# Refining a minibinder against a DPH-type MB domain-containing protein

The binder covers a mixed surface on this Paenibacillaceae protein: exposed strands, a short helical patch bearing a methionine and a tryptophan, and loops rich in acidic residues. Every structure and binding outcome here comes from computation, with nothing measured.

Target sequence: MWQLRIYDMKHFWDGNYHLMELVKEVSEEPEKDCIYEIDGKTYRWCAISPENKVIGVKEISLNREPEEEDDDEFKCPYCGNVYEDAWELSSDEDRIECPCCGSEIEYEKDVSITYTVSPVKMSPIVTL

Starting binder, 63 residues: SREKTVWVPIAEDATPPEIKRKSEEALAEANRENPDPQKFYIDLSIQKEKDGQSYVILFLKKN

Predicted structure:
Amino acid sequence: MWQLRIYDMKHFWDGNYHLMELVKEVSEEPEKDCIYEIDGKTYRWCAISPENKVIGVKEISLNREPEEEDDDEFKCPYCGNVYEDAWELSSDEDRIECPCCGSEIEYEKDVSITYTVSPVKMSPIVTL
Amino acid sequence: SREKTVWVPIAEDATPPEIKRKSEEALAEANRENPDPQKFYIDLSIQKEKDGQSYVILFLKKN
């Protein structure tokens, strides 16, 4: 039997699988690197231990009817996770997989420049 | 930044202890490059398969 358990990184790394809450048992190894739907909830596959037949899963939100958003924050339209390090992206436009939910997303990075210009001293004026 | 996402290549058959070691090495590297006195910690790690290569994705945060 394969066990899907609520993922805890430290317990998983230390092999303490029994400390993670059991969500589901299945007879065969389920698909890796995907989203599971179990009892009306959605879970991200996070880690696998084949020797122990354990998969760590994390509950996520999933918007099944996502729309394009134009915003000043980088938010996945599927799972809603916000990425504060998106400014480090090397390209102005690309197609990537969301690290949180694994969905394919496309972004366009728009940079705008503004100037604050202040008067200091007017040039002399001479009337002729 | 207060958060950072790092992709770390791992072997297809990497064990949890091997993934932990590589993750801790990547954390140390991120902190060496970070001039801030507040250091990153690993908030979450998720395994990923992409283009025939296995990774662990680290979600780093500062306290």
């Amino acid at each position: 039997m394969w066990q899907l358990r609520i993922y805890d990184m430290k317990h998983f790394w230390d092999g303490n699988y029994h400390l993670m809450e059991l969500v589901k048992e299945v007879s065969e190894e389920p698909e890796k690197d995907c989203i599971y739907e179990i009892d009306g909830k959605t879970y991200r596959w996070c880690a696998i231990s084949p020797e122990n037949k354990v998969i760590g899963v994390k509950e996520i939100s999933l918007n099944r009817e996502p729309e394009e958003e134009d915003d000043d924050e980088f938010k996945c339209p599927y799972c809603g996770n916000v990425y504060e390090d998106a400014w480090e992206l090397s390209s102005d436009e690309d197609r990537i997989e969301c690290p949180c939910c694994g969905s394919e997303i496309e972004y366009e990075k728009d940079v705008s420049i503004t100037y604050t210009v202040s008067p200091v001293k007017m040039s002399p004026i001479v009337t002729l | 930044s207060r958060e950072k996402t790092v992709w770390v290549p791992i072997a297809e058959d990497a064990t949890p202890p091997e993934i932990k070691r590589k993750s801790e090495e990547a954390l140390a590297e991120a902190n060496r490059e970070n001039p801030d006195p507040q250091k990153f910690y690993i908030d979450l790690s998720i395994q990923k398969e992409k283009d025939g290569q296995s990774y662990v994705i680290l979600f780093l945060k500062k306290n």

Each variant is built on the best design so far, called the baseline, and compared with it. Mutations always refer to the binder.

## 1. E3H/L44F

Binder E3, in the first strand, lies against the like-charged target E84, while L44, in the second strand, touches target Y7 and K58. Our model estimates that E3H/L44F boosts binding, making this the new baseline.

H3 hydrogen-bonds to target N81 and pairs backbones with V82 and E84, and F44 keeps the K58 contact. Binder S1 and R2 also engage the target. Relieving charge repulsion may let the N-terminus settle, though this variant cannot separate the two mutations.

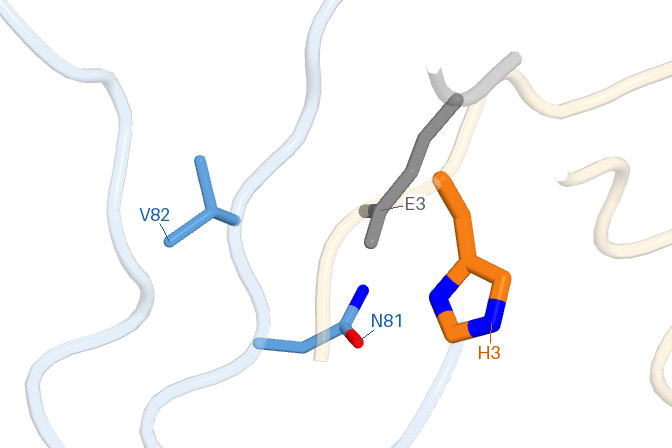
E3H near target N81 and V82, with the old binder overlaid on the new pose, the old side chain gray, the new one orange and target residues blue. Throughout, dashed lines are the polar contacts of just the one model drawn; the text counts only contacts that most of the models share.

## 2. S1P/S23V/F44G

Binder S1 pairs backbones with target V82, S23 in the helix touches target W13, and F44 rests against target K58. This form is predicted to perform far worse than the baseline.

P1 has no lasting contact, V23 still meets W13, and G44 only grazes target M9. Binder R2 also loses its salt bridge to target E73. A loosened N-terminus and the missing aromatic ring could both contribute.

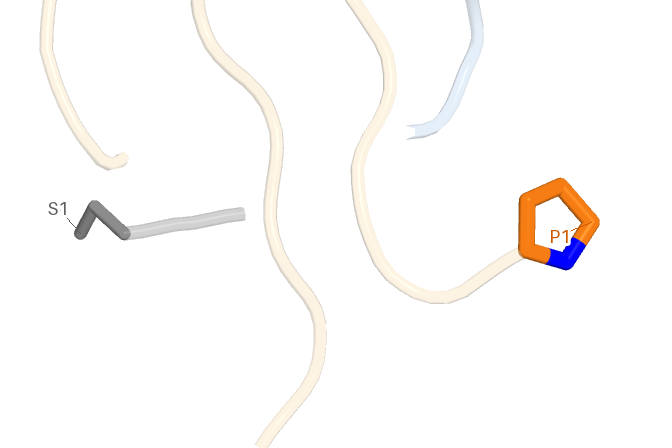
S1P, with the old binder overlaid on the new pose and no target residue near enough to draw.

## 3. I42W/I46W/I57V

Binder I42 touches target M9, I46 nestles among target R44, C46 and C100, and I57, in the third strand, meets target P99. The binder with I42W/I46W/I57V is a far weaker predicted hit than the baseline.

The model cannot place it reliably, so there are no contacts to interpret. Crowding by the tryptophans is only a guess.

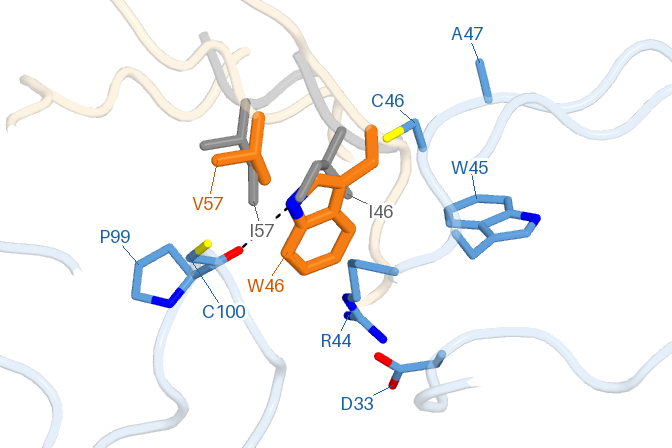
I46W and I57V, shown with target residues including R44, C46, P99 and C100.

## 4. Q47L

Binder Q47 pairs backbones with target C46, touches W45 and A47, and hydrogen-bonds to the backbone of I48. Our model estimates that Q47L strengthens binding, and it joins the baseline.

L47 keeps the strand pairing and the contacts with target W45 and A47, and now reaches W13. Nonpolar contact between these tryptophans apparently outweighs the lost hydrogen bond.

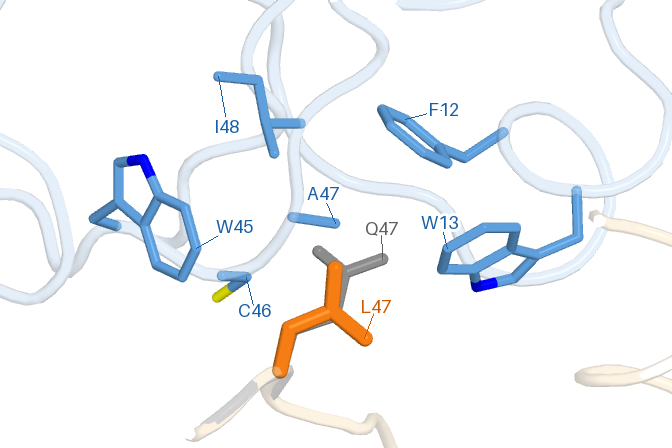
Q47L among target W13, W45, C46 and A47.

## 5. S1I/S45I/L47I

Binder S1 bonds to the backbone of target V82, S45 hydrogen-bonds to target Y7 and touches M9, and L47 reaches target W13, W45 and A47. Against the target, this form is expected to fare much worse than the baseline.

I1 trades its backbone bond for contact with target E84, I45 touches Y7 without a hydrogen bond, and I47 no longer reaches W13. Any of these losses could matter.

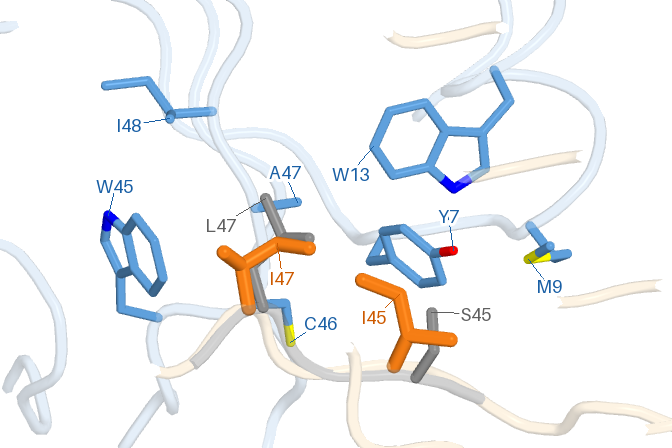
L47I and S45I near target Y7, M9, W13 and W45.

## 6. R2A/I46R

Binder R2 forms salt bridges with target E73 and E84, and I46 sits against target R44, C46 and C100. With R2A/I46R, the binder is a much weaker hit in the model.

A2 touches target V82 and E84 but cannot form salt bridges. R46 gains salt bridges to target D33 and E97, yet brings positive charge close to R44. The new pairs seem unable to offset that repulsion, the loss of R2, or both.

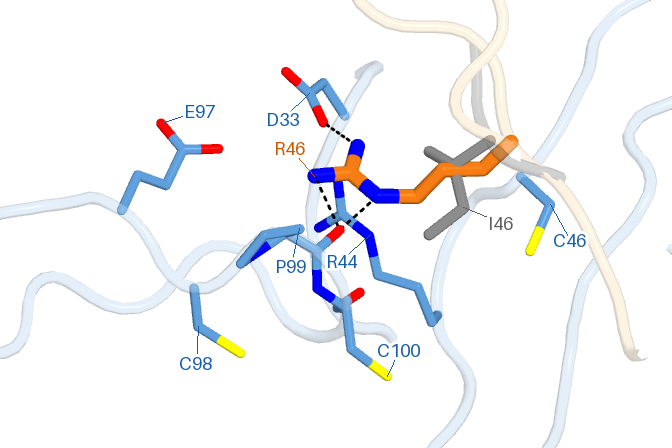
I46R with target D33, R44, C46 and E97.

## 7. H3E

Binder H3 hydrogen-bonds to target N81 and pairs backbones with V82 and E84. Our model estimates that restoring the starting glutamate sharply diminishes binding.

E3 again sits beside the negative target E84, and binder S1 and R2 lose their hold on V82 and E73. This lone mutation supports the idea that an acid here unsettles the whole N-terminus, and suggests that E3H contributes to the first variant's gain.

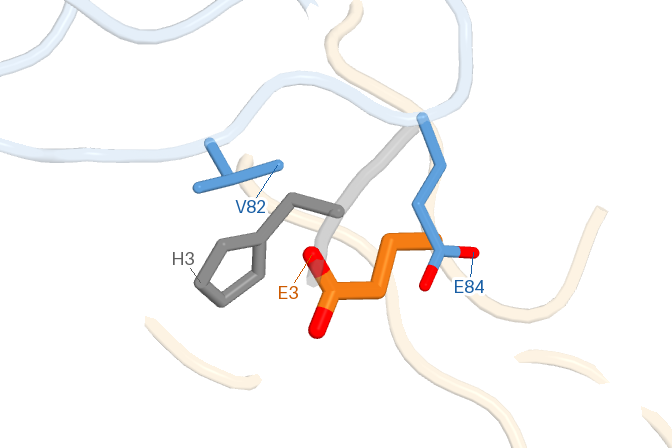
H3E near target V82 and E84, with the old binder overlaid on the new pose.

## 8. R2N/I46Y

Binder R2 pairs with the acidic target E73 and E84, while I46 contacts target R44, C46 and C100. The R2N/I46Y form performs far below the baseline in the prediction.

N2 finds no stable partner, and binder S1 and H3 lose their backbone bonds to target V82. Y46 keeps the isoleucine's neighbors and adds target P99. The loosened N-terminus is a plausible cause, but the tyrosine may share responsibility.

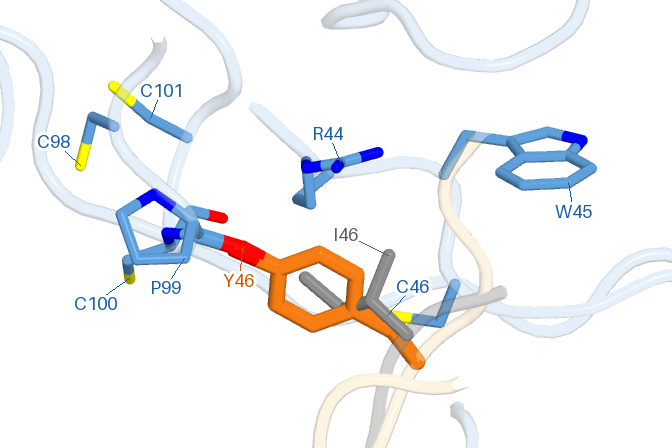
I46Y beside target R44, C46, P99 and C100.

## 9. S1G

Binder S1 holds target V82 through its backbone. The binder with S1G is a comparable predicted hit, so the baseline stays.

G1 makes the same bond, which suggests that the serine side chain adds little.

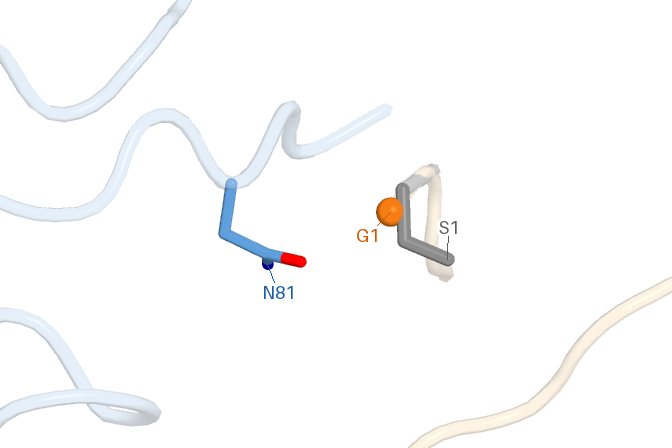
S1G near target N81.

## 10. H3L

Binder H3 combines a hydrogen bond to target N81 with backbone pairing to V82 and E84. Our model estimates that H3L leaves binding about the same, and it is not carried forward.

L3 keeps the pairing and leans on target N81 and Y83. Since histidine and leucine both serve where glutamate does poorly, preserving the pairing and avoiding negative charge probably matter more than the N81 hydrogen bond.

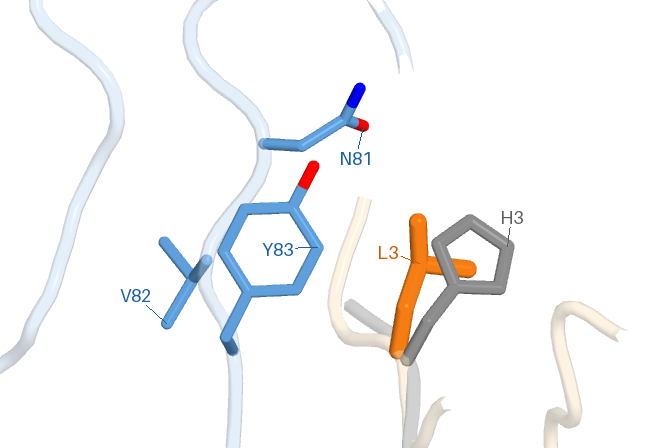
H3L beside target N81, V82 and Y83.

## 11. I19Y/I46Y

Binder I19, in the helix, touches target W13, and I46 lies against target R44, C46 and C100. This form is predicted to do far worse than the baseline.

The binder shifts on the target. Y19 and Y46 hydrogen-bond to the backbones of target I48 and C98, respectively, while binder S1 and R2 lose contacts with V82 and E73. The larger rings may fit only by displacing the binder.

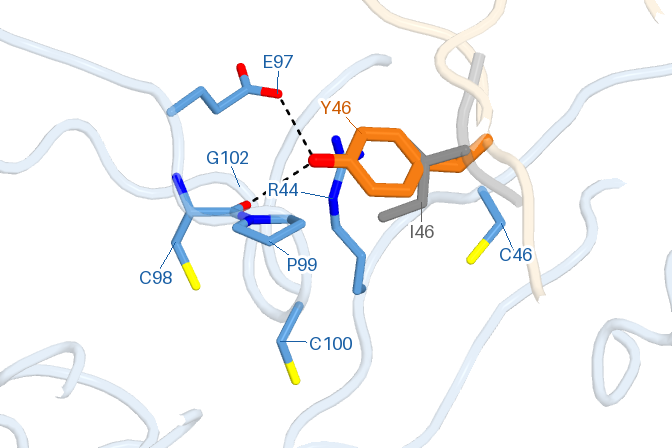
I46Y among target R44, C46, C98 and P99.

## 12. F44N/I46M

Binder F44 lies against target K58, and I46 meets target R44, C46 and C100. The binder with F44N/I46M is a far weaker computed hit.

N44 only brushes target Y7, M9 and K58, while M46 touches R44, C46 and K58 but not C100. N-terminal contacts are lost again. As with F44G, removing the ring may cost useful packing, although neither replacement is tested alone.

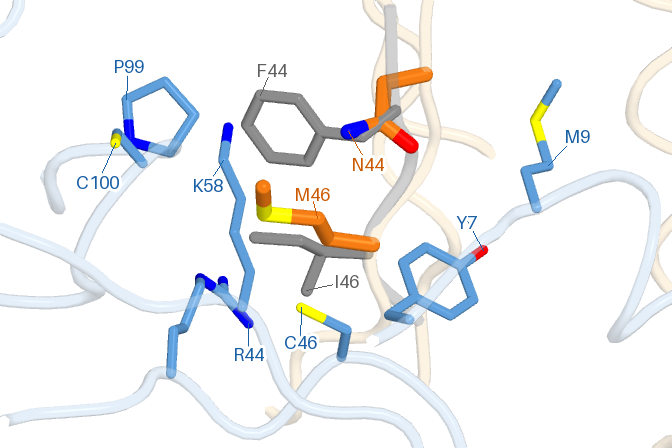
I46M and F44N with target Y7, R44, C46 and K58.

## 13. I19V

Binder I19 rests on target W13. Our model estimates that I19V makes little difference to binding, so the baseline keeps isoleucine.

V19 still touches W13, suggesting that a slightly smaller nonpolar side chain is enough.

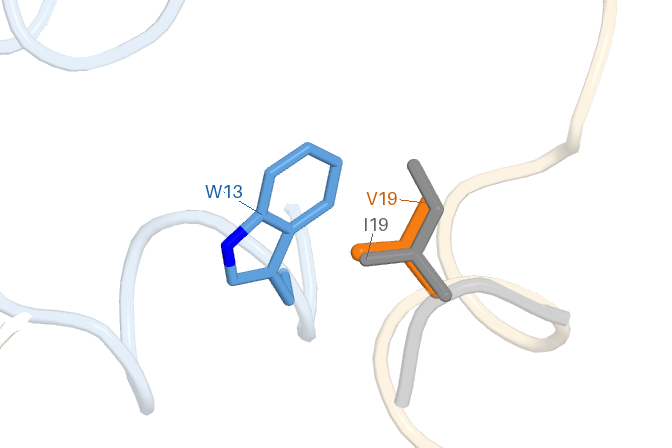
I19V beside target W13.

## 14. R2K/I19L/K48L

Binder R2 forms salt bridges with target E73 and E84, I19 touches target W13, and K48 forms salt bridges with target D33 and E97 despite the nearby R44. This form is expected to perform far worse than the baseline.

No trustworthy placement emerges, so contacts cannot explain the result. K48L is the most drastic chemical change, removing a charge beside acidic partners, but its effect is not isolated.

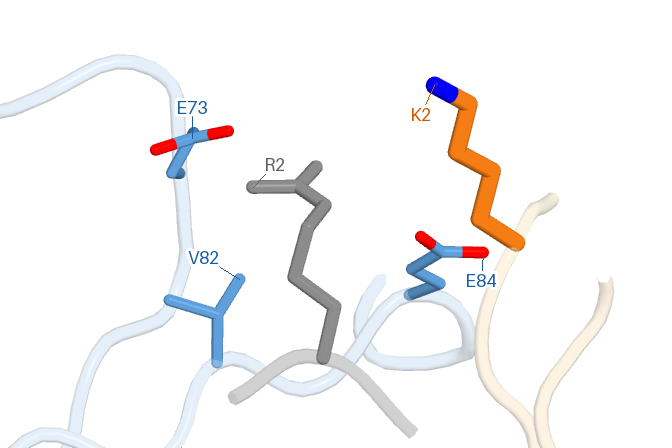
R2K near target E73, V82 and E84, with the variant overlaid on the earlier design's pose.

## 15. S45L

Binder S45 hydrogen-bonds to target Y7 and touches M9. With S45L, the binder is a much weaker predicted hit than the baseline.

L45 touches target Y7, M9 and W13 but loses the hydrogen bond, as I45 does in the fifth variant. At the N-terminus, binder S1 and R2 let go of target V82 and E73. This site seems to need a small polar residue, even among nonpolar neighbors.

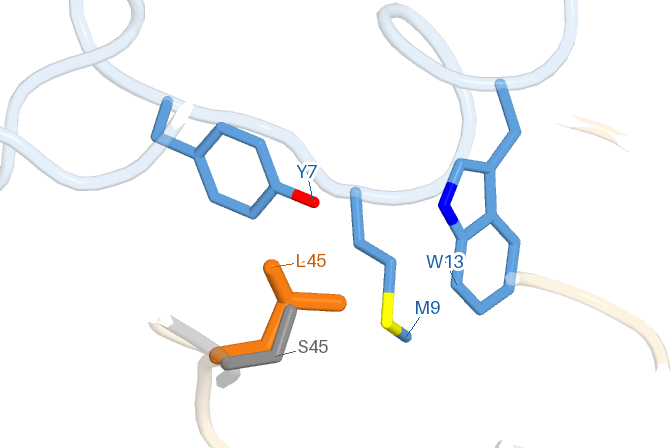
S45L among target Y7, M9 and W13.

## 16. S1G/K4S/K20V

Binder S1 pairs backbones with target V82, K4 touches target D85, and K20 touches target W13 while forming a salt bridge with D14. Our model estimates that S1G/K4S/K20V improves binding, so it becomes the baseline.

G1 keeps the backbone bond, S4 still meets D85, and V20 retains W13 without the salt bridge. Because S1G alone changes little, the gain probably involves K4S, K20V or both. Valine may suit the tryptophan surface, but the contacts do not clearly explain the gain.

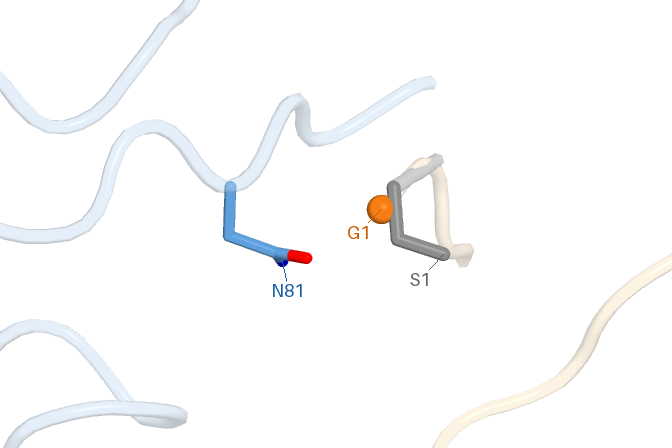
S1G, shown with target N81.

## What the target wants from a binder

The best design carries S1G/E3H/K4S/K20V/L44F/Q47L and is predicted to bind far better than the start, with a confidently modelled interface.

Final binder: GRHSTVWVPIAEDATPPEIVRKSEEALAEANRENPDPQKFYIDFSILKEKDGQSYVILFLKKN

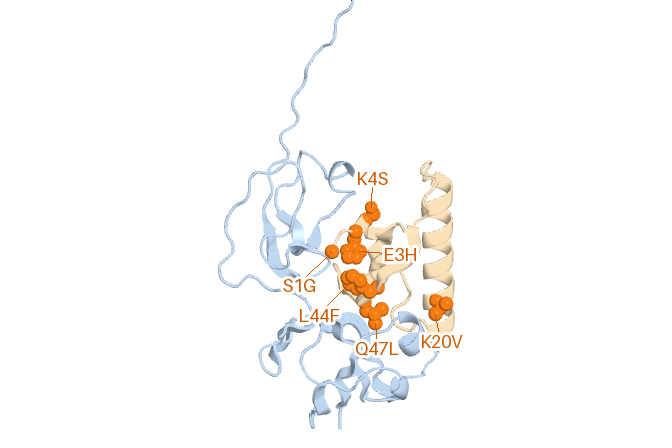
The whole final complex, with the target pale blue, the binder pale orange and side chains that differ from the start as orange spheres.

The predictions favor backbone pairing in two places: the binder's N-terminus along target V82 and E84, and its second strand at target C46. At the N-terminus, they favor serine or glycine at position 1, arginine at 2 facing target E73 and E84, and histidine or leucine at 3.

In the second strand, they favor serine at 45 for target Y7 and leucine at 47 for target W13 and W45. Binder F44, I46 and K48 appear worth keeping, as does R2, though these are only replaced alongside other mutations. Compact nonpolar residues at binder positions 19 and 20 cover target W13, while binder W7, I57 and F59 cover target P99.

The clearest things to avoid are glutamate at binder position 3 and a bulky nonpolar residue at 45. Every variant replacing binder I46 also fares far worse in the model, even when it adds salt bridges or hydrogen bonds.